# Mutating a nanobody against a DUF3572 family protein

The target was a DUF3572 family protein from Pseudomonadota.

Target sequence: MGNVISSSRELAASFDAKLNDEILAAHERDDRNALVELYRQAADREESRADLDGMCFFLTYAWIFALEMDHDLQEELCARLRAHGRVDE

Starting nanobody, numbered sequentially along the chain: EVQLLESGGGEVQPGGSLRLSCAASGFTFSLYFMSWYRQAPGKQREWVSYITSIGVTSYAESVKGRFTISRDNAKNTLYLQMSSLRAEDTAVYYCAKLGRGSKPVIDDDSYDVWGQGTLVTVKP

Here is the predicted structure of the unmutated complex.
């Protein structure tokens, strides 16, 4: 039987697949406002895993789309990137 | 200047509870990951818990289910609620602010500012 560790990984993989599917769908419909939120969620997922490089990777994409769309999250995303040394003060 | 000041330590009986506080100043507290570390006499400093800028928490296995980290960004304060305390929890407890860079969050070299510490003693 799969052990407890395997079951936990299967649940995490299912959650990842759902978020990835939402990102793909937003790309297919060119919904850049949705992509800001979805990439921020991907960054938060990496933050919950303490993967700082992964978090900043997704924050950067969220920030780029936010700048393009003049999105309300621009300042928040920039501040998070700056706090981790990815944007100059 | 960036400062962290712990408080709330003291003596407690086994099974008891304490709440530690860490007052932060000199930086935008809400943007930074924060940790609690502890150091028992004669031992290396060990990671206890962290809380991210968005409130996600993680715990060392030895304290899971007994300790709760939290933050109040409006008051620039980090907390550690400790319950079901045991003799092995006796230590000086430190709060720490994550520095810039990509080092692992549980590596104490990742933290650039540390408080002075507060002593927690669990009676035998």
């Amino acid at each position: 039987m799969g052990n407890v560790i395997s079951s936990s990984r299967e649940l995490a993989a299912s959650f990842d697949a759902k978020l990835n599917d939402e990102i793909l769908a937003a790309h297919e419909r060119d919904d850049r406002n949705a992509l800001v939120e979805l990439y921020r969620q991907a960054a938060d997922r990496e933050e919950s895993r303490a993967d700082l490089d992964g978090m900043c990777f997704f924050l950067t994409y969220a920030w780029i789309f936010a700048l393009e769309m003049d999105h309300d999250l621009q300042e928040e995303l920039c501040a998070r990137l700056r706090a981790h040394g990815r944007v100059d003060e | 200047e960036v400062q962290l000041l712990e408080s709330g330590g003291g003596e407690v009986q086994p099974g008891g509870s304490l709440r530690l506080s860490c007052a932060a100043s000199g930086f935008t507290f809400s943007l930074y990951f924060m940790s609690w570390y502890r150091q028992a006499p004669g031992k290396q400093r060990e990671w206890v818990s962290y809380i991210t800028s968005i409130g996600v928490t993680s715990y060392a296995e030895s304290v899971k289910g007994r300790f709760t980290i939290s933050r109040d960004n409006a008051k620039n304060t980090l907390y550690l609620q400790m319950s079901s305390l045991r003799a092995e929890d006796t230590a000086v407890y430190y709060c720490a602010k994550l520095g810039r860079g990509s080092k692992p969050v549980i590596d104490d070299d990742s933290y650039d500012v540390w408080g002075q510490g507060t002593l927690v003693t669990v009676k035998p």

All structures and binding outcomes described here were computed, not measured.

## CDR2 and CDR1 against the target helices

Once V56->A was in the binder's CDR2, predicted affinity was much higher than for the starting design. Valine and alanine both packed on target S48, so no new contact explained the gain, although the smaller side chain may have let the loop sit more comfortably. This mutant became the reference, the design on which subsequent mutations were made and judged.

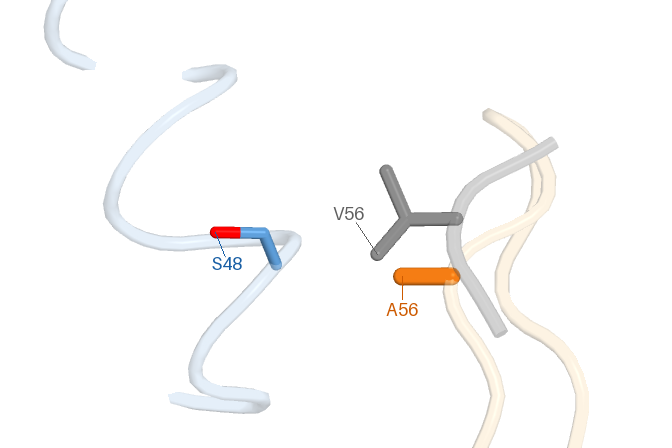
V56->A beside target S48, with the old side chain gray, the new one orange and the target blue. These views use one predicted model apiece and draw its polar contacts as dashes; only those that persist from model to model count as bonds in the text.

For Y32->W in CDR1, the prediction was a steep decline in affinity from the reference. Tyrosine had rested on target A83, whereas the tryptophan mutant could not be placed reliably on the target. The larger indole ring may not have fitted.

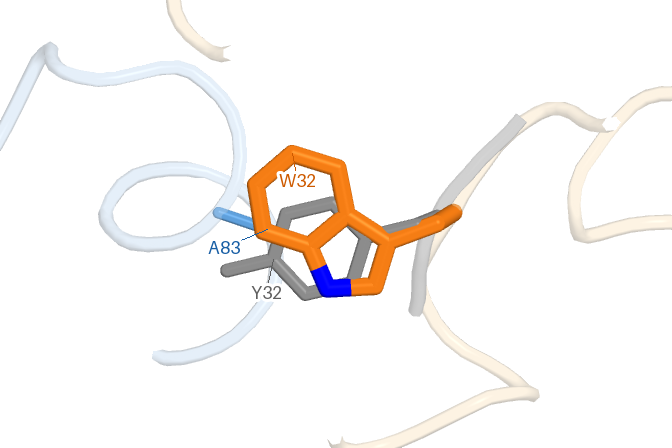
Y32->W beside target A83.

The Y32->E mutant was predicted to bind about as tightly as the reference. Glutamate only grazed target A83, while binder F33 gained packing on target M55. The aromatic ring therefore seemed dispensable, perhaps because its neighbor compensated. The reference kept Y32.

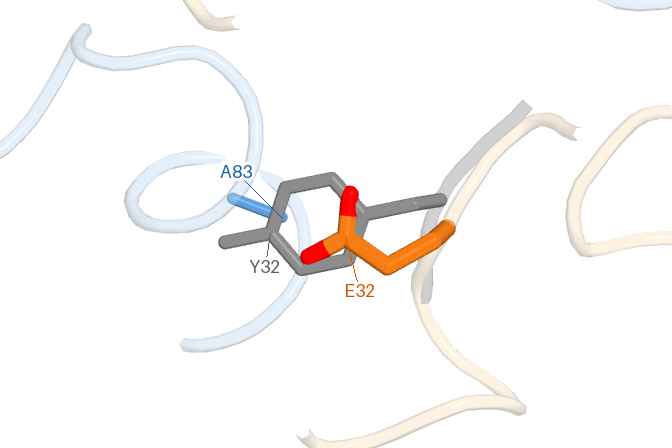
Y32->E beside target A83.

Modelled binding with S53->I in CDR2 worsened sharply. Serine had hydrogen-bonded to target E47 through both backbone and side chain, and with isoleucine no dependable complex emerged. Replacing a small hydroxyl donor with branched hydrocarbon probably cost the carboxylate a partner and crowded it.

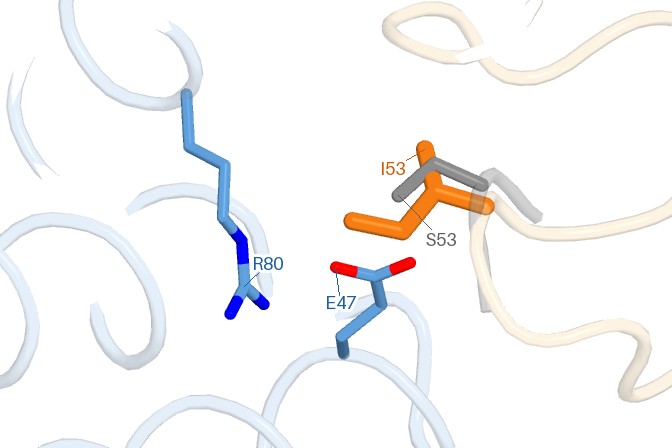
S53->I laid onto the reference pose, with target E47 and R80.

With Y50->W in CDR2, expected affinity was lower. Both rings packed on target A50, so the contacts did not explain why tryptophan served less well than tyrosine.

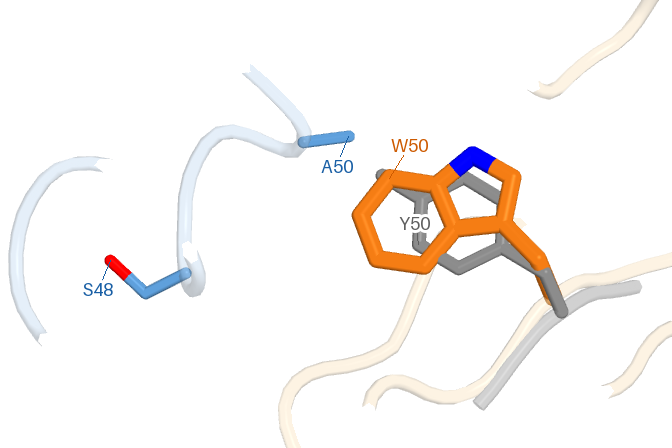
Y50->W beside target S48 and A50.

Y50->L also brought a decline in computed affinity from the reference. Leucine made only glancing contact with target A50, where tyrosine had packed. Together, the two mutants suggested that tyrosine's reach and shape mattered more than hydrophobicity alone.

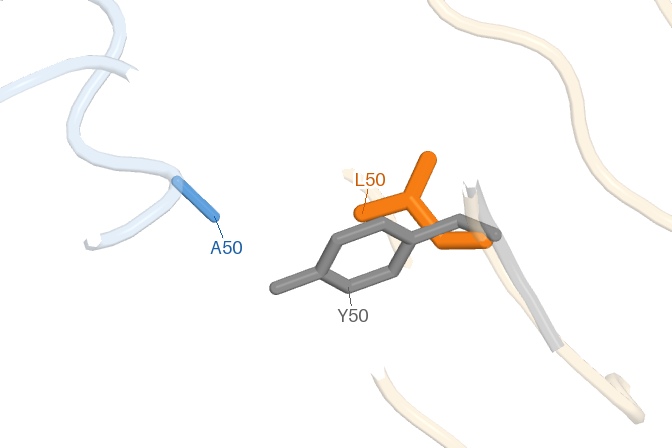
Y50->L beside target A50.

The CDR2 mutant T52->K was predicted to bind far less tightly than the reference. Threonine had packed on target E47 and hydrogen-bonded to it, but the mutant's placement was uncertain. Although lysine can pair with glutamate, its long chain was probably ill suited to a partner so close.

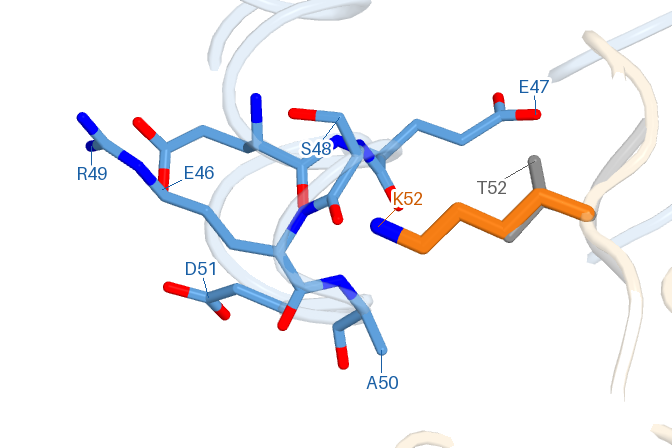
T52->K laid onto the reference pose, with target residues E46 through D51.

## CDR3 and CDR1 around target L52 and A79

Predicted binding with K103->W in CDR3 worsened greatly. Lysine had only brushed target L52, yet the tryptophan mutant had no convincing docked arrangement. The loss of so light a contact did not account for the result.

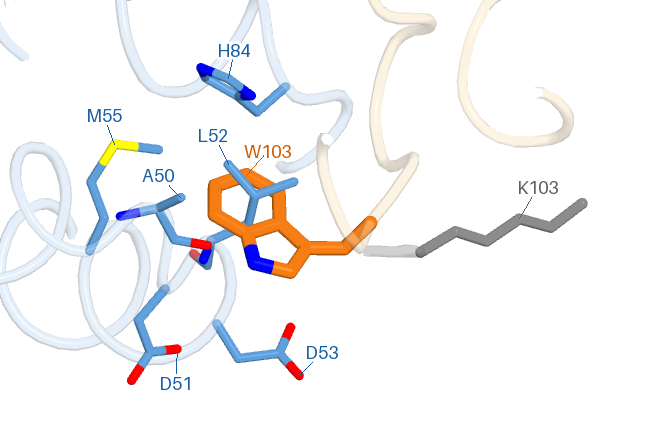
K103->W laid onto the reference pose, with target residues including L52, D53 and H84.

Once L31->D was in CDR1, computed affinity was much lower. Leucine had packed on target A79, and with aspartate the binding geometry became unclear. An alanine methyl group offers a carboxylate nothing in exchange for lost water, which plausibly made the charge costly.

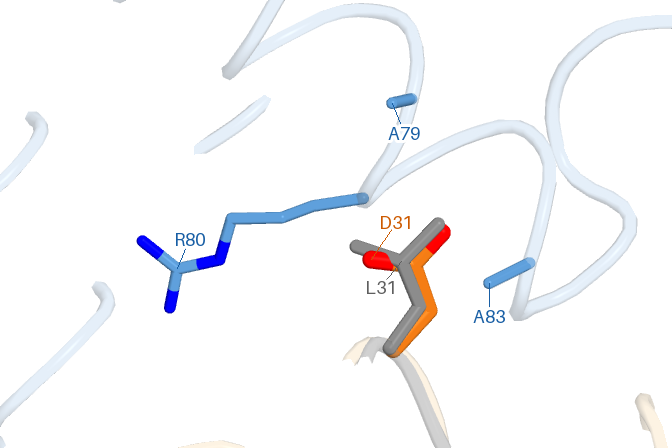
L31->D laid onto the reference pose, with target A79, R80 and A83.

For D107->P in CDR3, modelled affinity fell far below that of the reference. Aspartate had made no lasting target contact, yet the mutant could not be positioned with confidence. Proline restricts the backbone and removes an amide hydrogen, so it may have distorted the loop.

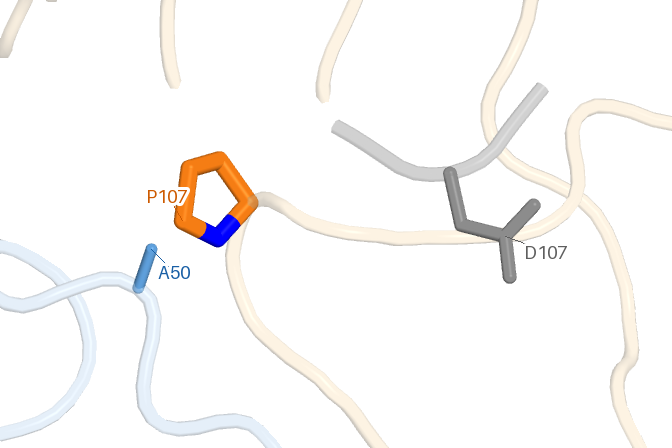
D107->P laid onto the reference pose, with target A50.

The K103->L mutant was expected to bind much less tightly than the reference. Lysine's faint contact with target L52 gave way to an ill-defined complex. Since hydrophobic residues of two sizes had fared alike, lysine's charge or flexibility may have been what mattered.

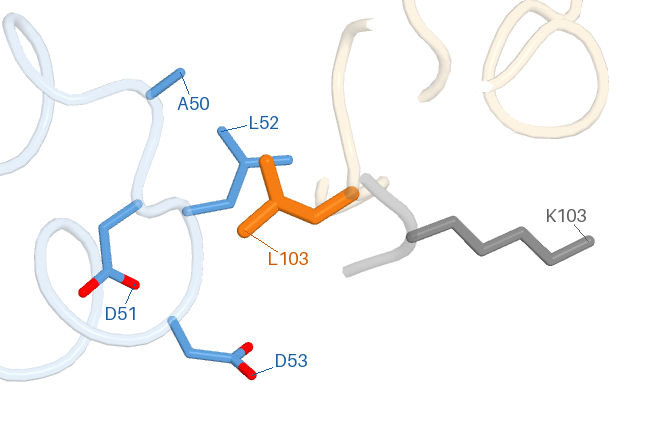
K103->L laid onto the reference pose, with target A50, D51, L52 and D53.

Computed binding with F33->Y in CDR1 worsened severely. Phenylalanine had packed among target E47, L52 and H84, whereas tyrosine yielded no trustworthy arrangement. The only addition was a hydroxyl, suggesting that this site lacked either room or a suitably placed partner for it.

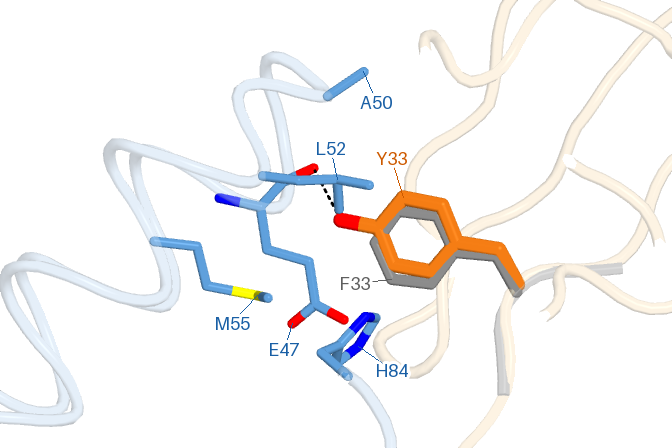
F33->Y among target E47, A50, L52, M55 and H84.

With G101->L in CDR3, predicted affinity was far lower. Glycine had lain lightly against target L52, H84 and R86, and the leucine mutant found no clear position. The loop probably needed glycine's small size or backbone freedom to pass this surface.

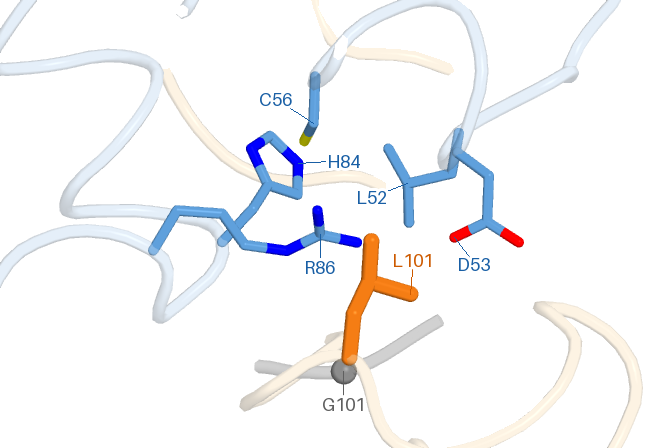
G101->L with target L52, D53, C56, H84 and R86.

## CDR2 beside target E47 and S48

T52->V produced a decline in predicted affinity from the reference. Valine, close to threonine in shape, kept the packing on target E47 but lost the hydrogen bond. This comparison pointed to the hydroxyl's contribution more cleanly than lysine, which had also changed length and charge.

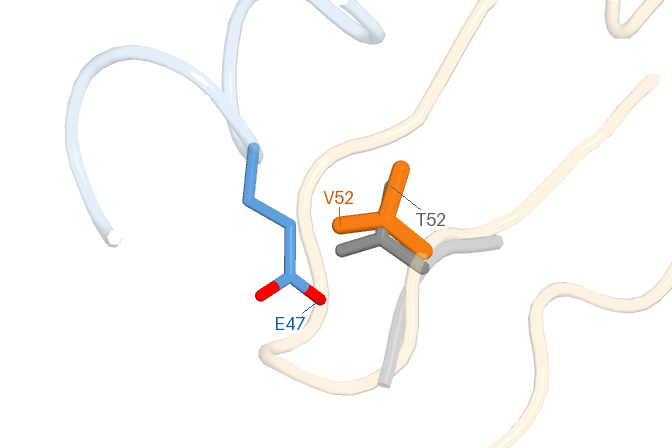
T52->V beside target E47.

The A56->Y mutant was modelled as binding less tightly than the reference. Tyrosine still packed on target S48, as alanine had. Alanine had now outperformed both valine and tyrosine, consistent with a preference for a small side chain, and it was retained.

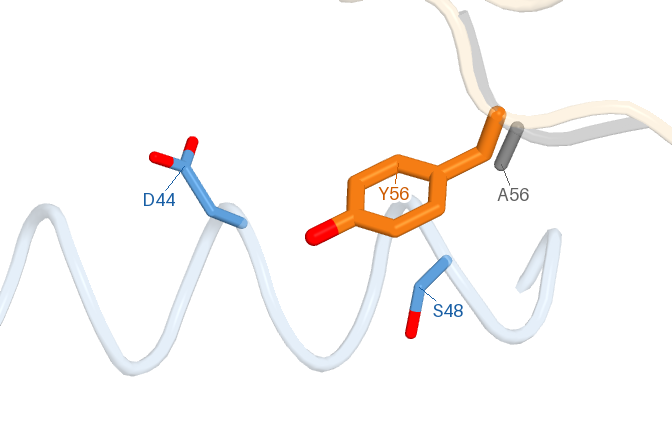
A56->Y beside target D44 and S48.

## CDR3 and CDR1 near the target's C-terminal segment and L52

Predicted binding with R100->T in CDR3 held. In the reference, arginine hydrogen-bonded to the backbone of target R82 and V87 and packed on target H84 and G85. Threonine kept only the packing, so those bonds apparently added little net benefit, perhaps because water could replace them. The reference kept R100.

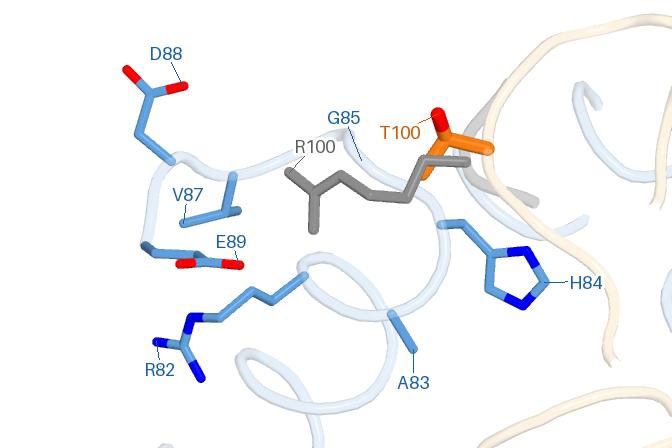
R100->T with target residues including R82, H84, G85 and V87.

Once Y32->M was in CDR1, expected affinity was essentially unchanged. Methionine took over the packing on target A83, which binder L31 now contacted too. Position 32 thus appeared to accept flexible side chains, charged or nonpolar, though not bulky tryptophan. The mutation was not carried forward.

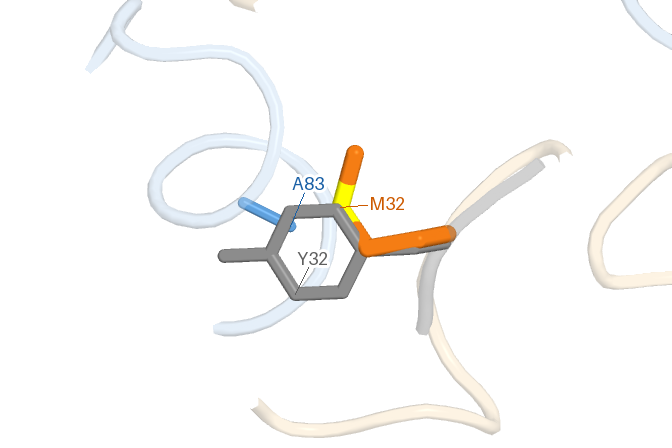
Y32->M beside target A83.

For P104->R in CDR3, the prediction was an improvement in affinity over the reference. Proline had made no consistent target contact, and arginine merely skimmed target L52, so direct contact explained little. A freer backbone, or added positive charge near an acidic target, may have helped. This mutant became the reference.

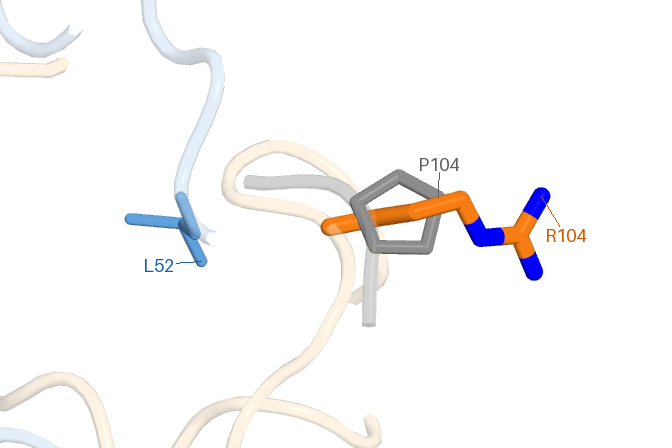
P104->R beside target L52.

## The whole interface

The best design overall carried V56->A and P104->R. Its predicted binding was far better than that of the starting nanobody, and its interface was modelled with moderate confidence.

Final sequence: EVQLLESGGGEVQPGGSLRLSCAASGFTFSLYFMSWYRQAPGKQREWVSYITSIGATSYAESVKGRFTISRDNAKNTLYLQMSSLRAEDTAVYYCAKLGRGSKRVIDDDSYDVWGQGTLVTVKP

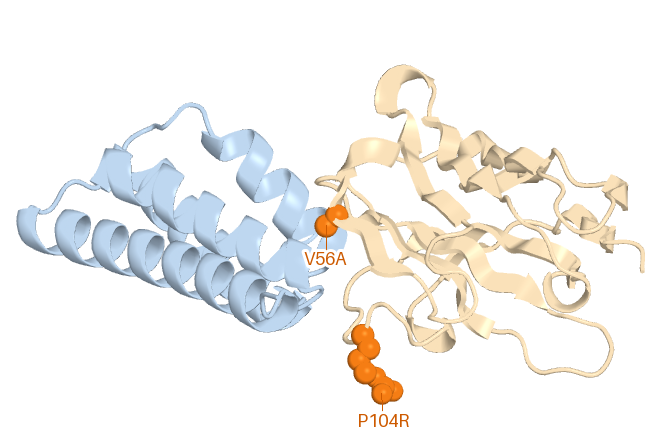
The final complex, with the target pale blue, the binder pale orange and the side chains from V56->A and P104->R as orange spheres.

The predictions favored a binder that surrounded target E47 with hydrogen bonds from CDR2, supplied by the small hydroxyl side chains of T52 and S53 and the backbone of S53 and I54. Nearby, they favored alanine at binder position 56 against target S48, and tyrosine at position 50 against target A50. In CDR1, the preferred contacts were nonpolar, with L31 on target A79 and F33 among target E47, L52, M55 and H84.

In CDR3, the predictions favored glycine at 101, which in the final design formed a backbone-to-backbone hydrogen bond with target H84, and arginine at 104. They also favored keeping D107 and K103, although the latter ended up near the like charge of target R86. Binder L98 and V105 packed on target L52 but were never varied.

Binder positions 32 and 100 allowed some latitude. The changes to avoid, according to the predictions, were added bulk at 32, 56 or 101, tryptophan or leucine at 50 or 103, loss of the hydroxyl at 52 or 53, an added hydroxyl at 33, aspartate at 31 and proline at 107.